The target is an ANTAR domain-containing protein from Actinomycetes.

Target sequence: MGTSSELNGVLSERHVIAIAVGMLMQRCKLRRIDATRRLTQVATVSKVSMFDAASLLIDTHPRPLRPEYN

Starting nanobody, numbered sequentially along the chain: QVQLQESGGGLVQAGGSLRLSCTTSGRTFSIYVSSWFRQAPGEEREFVGAISSRSGRTYYADSVKGRFTISRDNAKNTFYLQMNSLKTEDTAVYYCAAGGRGGFSTASAYDYWGQGTQVTVSS

The predicted pose of the binder on its target:
């Protein structure tokens, strides 16, 4: 049962942001600075905190760890 | 391939409440996030909040936290925006949207949009 509120209670905001940046680096083949810039741009345009932008990315990423069909 | 239709808009006095509905039809298996946006005259579309298809967790823009609540009823293919403690600055056309490409809070992340429903908050 993981919710964004419970995730916040376990992890610091900085840690959640770092996880989201790492996911962007891996998924989009970005250097850390570019992934951070992208997340910052999303948060700024959408008028949400960096933490909320990061949390949404983590919660809703579409890619499974491996394809279900090949 | 996915169609969205909002309902429930109208005129309400400041401090009041209103509930919007978004009914979804079509090929919904690829939707990861469902969201509400709003657009006031002369402004760009603004993120209001979202609900994750996977977890059911909800996320809100700072300006609406504590006043607005998103929920869904999967049996009816419908998700909702409950708006409480409404303010005149909440006046806008409200749009529901659905995304298959991942859950960012920007409009560009959403593939499907409703036609909008007007909410007017009077003082």

All structures and binding outcomes here are computational predictions, and none has been measured.

The first variant makes three changes in the binder's CDR3, R101G, G103I and T106S, and is predicted to bind worse than the starting design. Originally, R101 grazes target P62, the G103 backbone hydrogen-bonds to target T60, and T106 rests against target V42 and V45. The variant cannot be placed reliably on the target, and the effects of its changes cannot be separated.

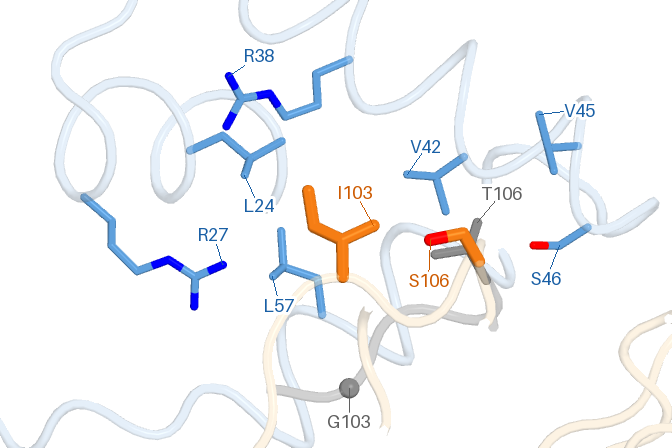
G103I and T106S overlaid on the earlier pose near target L24, V42 and V45, with old side chains gray, new ones orange and target residues blue. Each close-up shows one of several predicted models, with close polar atoms joined by dashes; the text goes by what most predictions agree on, which may be fewer bonds.

With S55R, R101V and T106Y, computed binding goes down. The binder's S55, in CDR2, hydrogen-bonds to target D59 in the starting design. Both it and T106 give way to much larger residues, so crowding is possible, but there is no dependable pose to check this against.

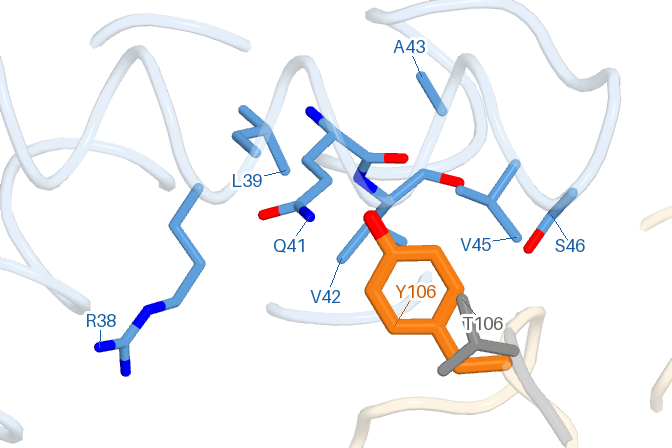
T106Y overlaid on the earlier pose, beside target V42, V45 and S46.

S52K, alone in CDR2, is predicted to impair binding. The binder's S52 also hydrogen-bonds to target D59. Lysine could in principle pair with that carboxylate, yet no convincing complex emerges. Its long side chain may not fit where a short hydroxyl does.

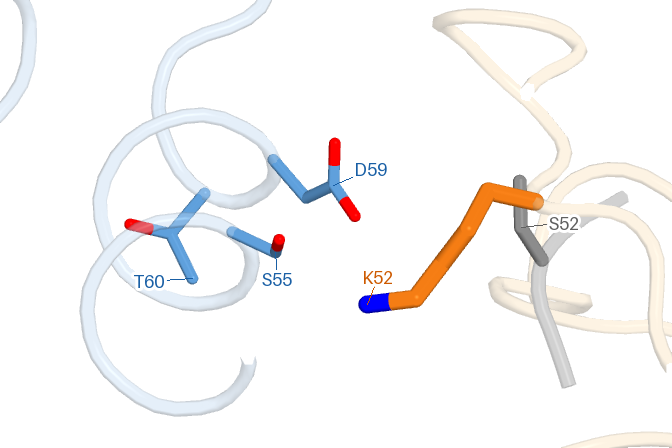
S52K with target S55, D59 and T60.

Y59L is expected to give a weaker binder. This CDR2 tyrosine lies against target S55, L56 and D59, and hydrogen-bonds to both D59 and the backbone of target S55. The variant's placement is uncertain, but leucine has neither the broad ring nor the hydroxyl, which probably explains the loss.

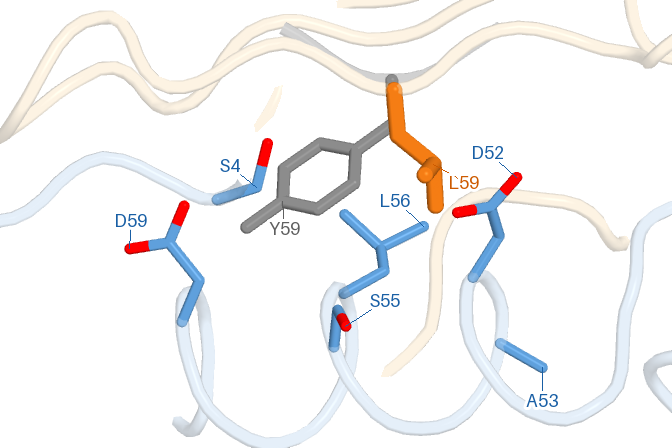
Y59L overlaid on the earlier pose, near target S55, L56 and D59.

S52D lowers computed binding. It replaces the hydroxyl that bonds to target D59 with a negative charge, and the binder finds no clear position. Repulsion between the two carboxylates may add to the cost of losing the serine's hydrogen bond.

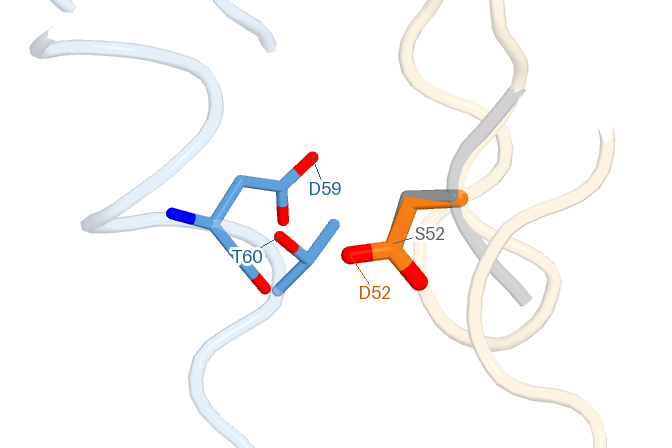
S52D overlaid on the earlier pose, beside target D59 and T60.

The CDR2 variant R57D is predicted to bind worse. The binder's R57 only brushes target S55 and D59, so little direct contact is at stake. No reliable pose results, though the charge reversal plausibly matters so close to the acidic D59.

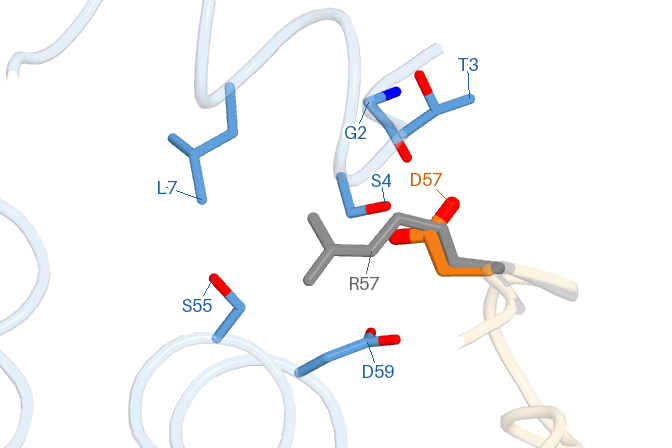
R57D overlaid on the earlier pose, near target S4, S55 and D59.

Computed binding falls with S52H. Histidine can form hydrogen bonds, but its ring is unlikely to reach target D59 with the geometry of serine, and the complex is left unresolved. Positive, negative and aromatic replacements have now all fared worse, suggesting a close fit around the binder's S52.

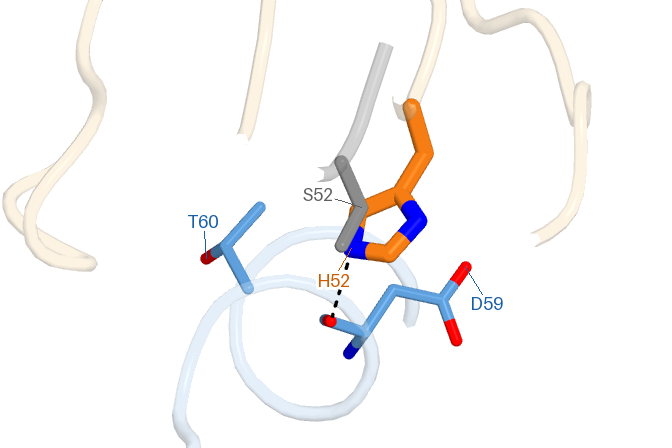
S52H with target D59 and T60.

Together, Y32F, G102V and T106R are predicted to impair binding. In the starting design, Y32 of CDR1 leans on target P62, while G102 skims target T60 and P62. Valine may restrict the loop, and arginine brings a charge toward the nonpolar target V42 and V45. Without a trustworthy pose, both explanations are tentative.

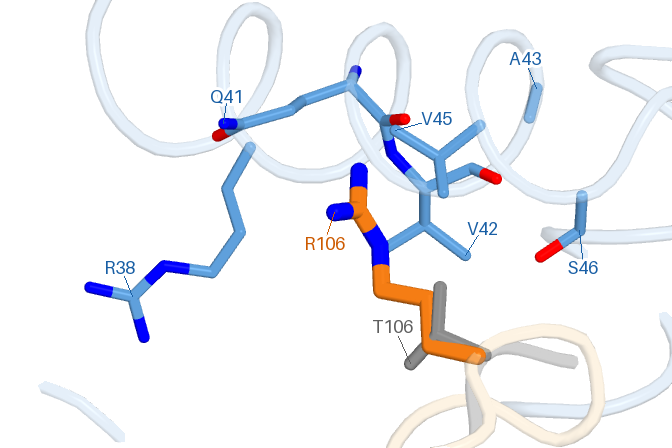
T106R overlaid on the earlier pose, near target R38, V42 and V45.

The variant with R57Q, G102L and S105Y is expected to be a weaker binder. Binder R57 and G102 make only light contact, whereas S105 hydrogen-bonds to target S46 through both backbone and side chain. Tyrosine may be too large to keep that pairing, but the pose is uncertain and no change is tested alone.

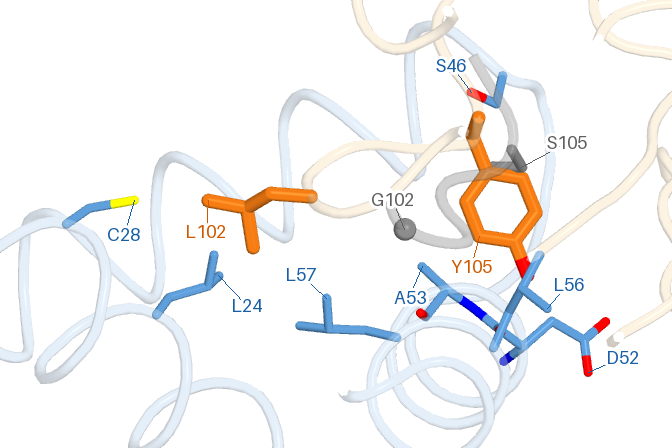
S105Y and G102L with target L24, S46, L56 and L57.

Combining Y32H, V33Y and S52T sends computed binding down. The original residues meet target P62, T60 and D59, respectively, so all three changes face one short stretch. The variant has no well-defined placement to show which is responsible. The starting design remains the best design so far.

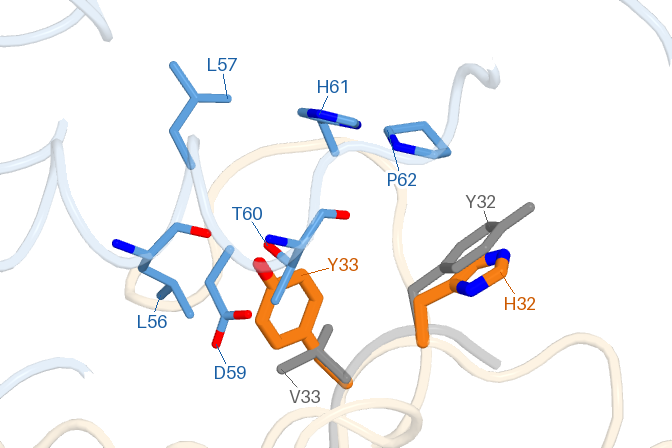
V33Y and Y32H overlaid on the earlier pose, near target D59, T60 and P62.

F104L, in CDR3, is predicted to improve binding greatly. The phenylalanine sits against L24, V42 and L57, a hydrophobic patch on the target's helices, and leucine keeps the contacts with V42 and L57. Elsewhere, binder Y32 now rests on target T60, and the G102 backbone gains a hydrogen bond to target R27. The smaller side chain may let the loops settle more comfortably while still covering nonpolar surface. F104L is carried forward.

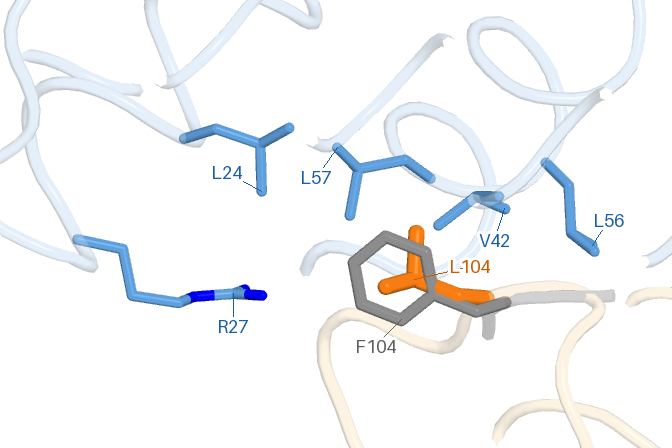
F104L with target L24, V42 and L57.

Adding T106S makes the design bind worse in the prediction than the best design so far. Threonine lies against target V42 and V45, whereas serine, one methyl group smaller, only grazes V42 and S46. Binder Y32 also loses its contact with target T60, and binder R54 its hydrogen bond to the target H61 backbone. Reduced nonpolar contact is a likely cause, and the variant is set aside.

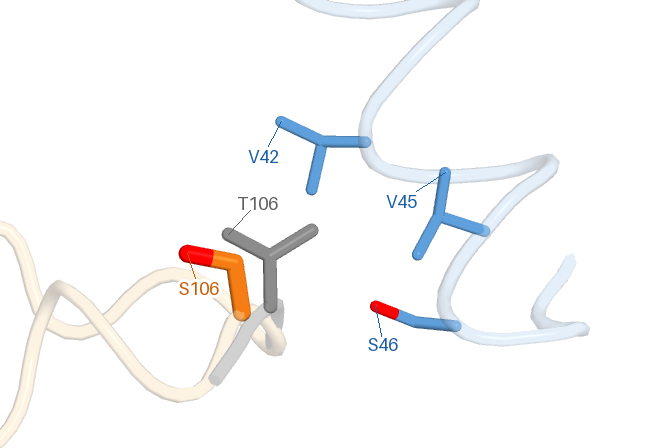
T106S with target V42, V45 and S46.

With S105T on the F104L design, computed binding goes up. Threonine keeps the backbone and side-chain hydrogen bonds to target S46 and adds a methyl group. Binder V33 gains contact with target L56, although framework E46 loses a salt bridge to target K47 and binder R54 comes near the like-charged target R63. These mixed shifts do not clearly explain the gain. S105T is kept alongside F104L.

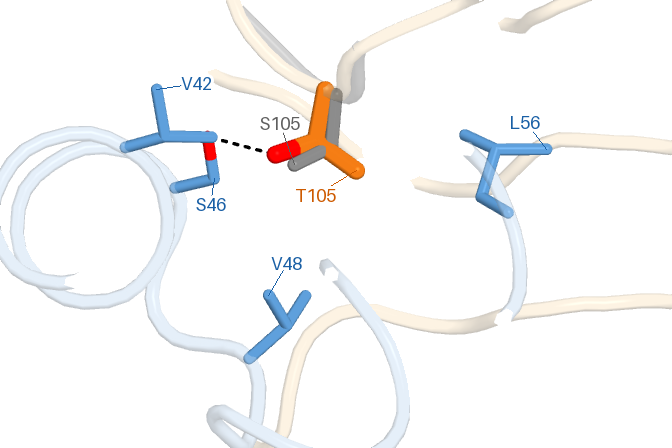
S105T with target V42, S46, V48 and L56.

The variant adding Y32N, G103L and T106S is expected to be a stronger binder than the best design so far. N32 trades the tyrosine's packing on target T60 for a hydrogen bond to that residue's backbone. Position 103 gives up its backbone hydrogen bond to T60, and its new leucine side chain nestles among target L24, R38, L39, V42 and L57. S106 again makes only glancing contact with target V42 and S46.

The surrounding interface shifts too. Binder A50 meets target L56 as V33 leaves it, framework F47 loses target S46, and R54 moves its hydrogen bond from the backbone of target H61 to that of D59. Filling the hydrophobic patch plausibly outweighs any cost of T106S, though this variant alone cannot assign credit. All three changes are carried forward.

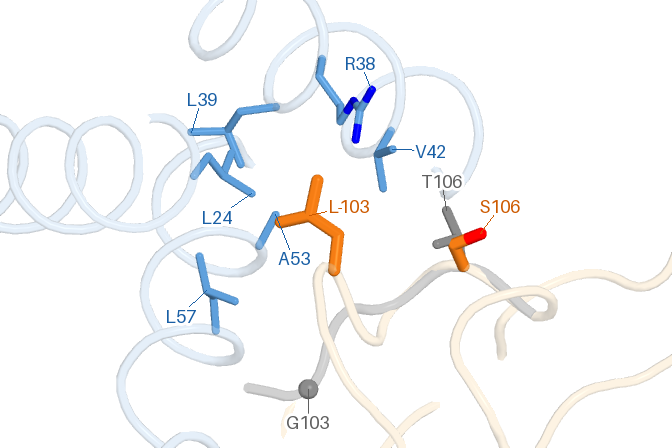
G103L and T106S with the old binder overlaid on the new pose, among target L24, R38, L39, V42 and L57.

N32R, R101G and L104S together are predicted to impair binding severely. In the best design so far, N32 bonds to the target T60 backbone, R101 brushes target H61, and L104 now lies against target L56 and T60. Serine would remove much of that nonpolar contact, and arginine may be too long to stand in for asparagine. No credible pose is available to distinguish these possibilities.

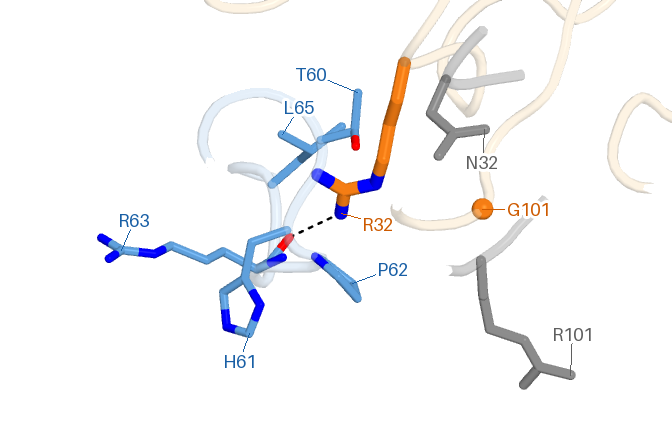
N32R and R101G with target T60, H61, P62 and R63.

R54G leaves computed binding about the same. The CDR2 arginine hydrogen-bonds to the backbones of target I58 and D59, and also lies against D59 and forms a salt bridge with it. Glycine makes no lasting contact, and the binder's G102 loses its backbone hydrogen bond to target H61. The contacts do not explain so small an effect, though the cost of desolvating and ordering an arginine may offset its bonds. R54 stays.

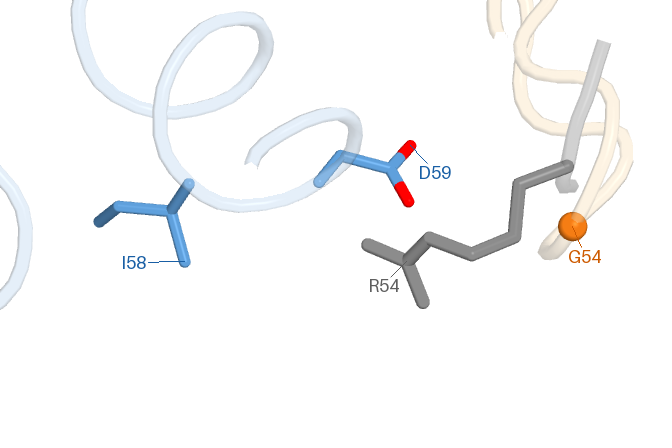
R54G with target I58 and D59.

The reversion L103G is predicted to bind far worse than the best design so far. Glycine regains its backbone hydrogen bond to target T60 but gives up the contacts with target L24, R38, L39, V42 and L57. Binder L104 slides from target L56 to L57, and N32 and G102 lose their hydrogen bonds. New bonds from binder Y59 and T105 to the target backbone do not compensate. This single change isolates L103 as important in this design, probably because it buries the hydrophobic patch.

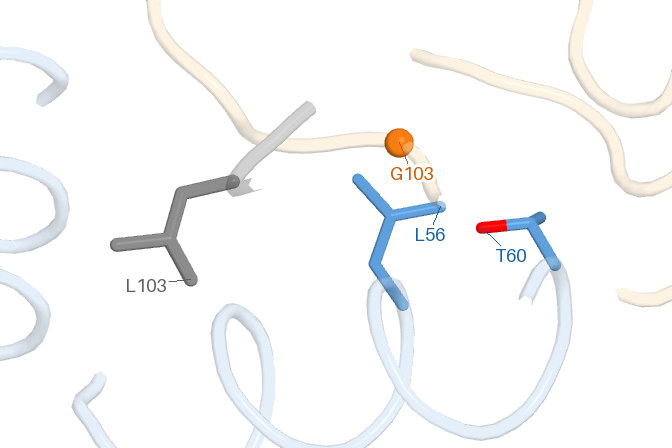
L103G with the old binder overlaid on the new pose, beside target L56 and T60.

The best design overall carries Y32N, G103L, F104L, S105T and T106S. It is predicted to bind far better than the starting nanobody, and its interface is modelled with confidence.

Final sequence: QVQLQESGGGLVQAGGSLRLSCTTSGRTFSINVSSWFRQAPGEEREFVGAISSRSGRTYYADSVKGRFTISRDNAKNTFYLQMNSLKTEDTAVYYCAAGGRGLLTSASAYDYWGQGTQVTVSS

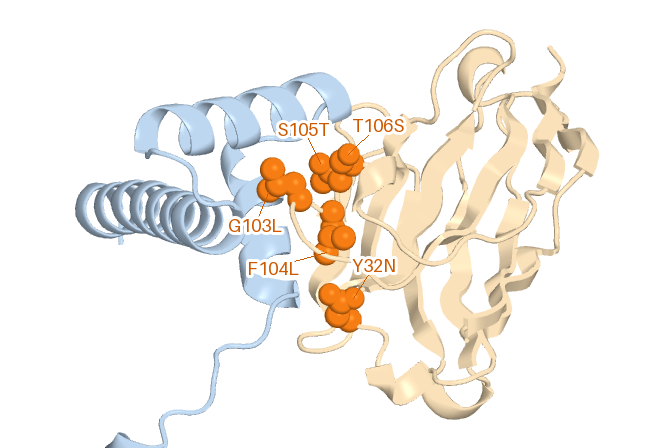
The whole final complex, with the target pale blue, the binder pale orange and the side chains that differ from the start as orange spheres.

Against this target, the predictions favor a CDR3 that covers the nonpolar helical surface with aliphatic side chains. Leucine at binder position 103 reaches the patch around target L24, L39, V42 and L57, while leucine at 104 covers L56 and T60. Beside them, threonine is preferred to serine at 105, where it bonds to target S46 and touches V48. Binder N32 suits the target T60 backbone, although its contribution is not isolated. S106 comes along with other changes, and the only direct comparison favors threonine there.

The other anchor is target D59, where the predictions favor keeping the hydroxyl groups of binder S52 and Y59. Binder S55 bonds there too but is never changed alone, and R57 and K65 form salt bridges with target D52. R54 appears dispensable despite its many contacts. The changes to avoid, by these predictions, are bulky or charged residues at binder position 52, an acid at 57, leucine in place of Y59, and removal of the hydrophobic side chain at 103.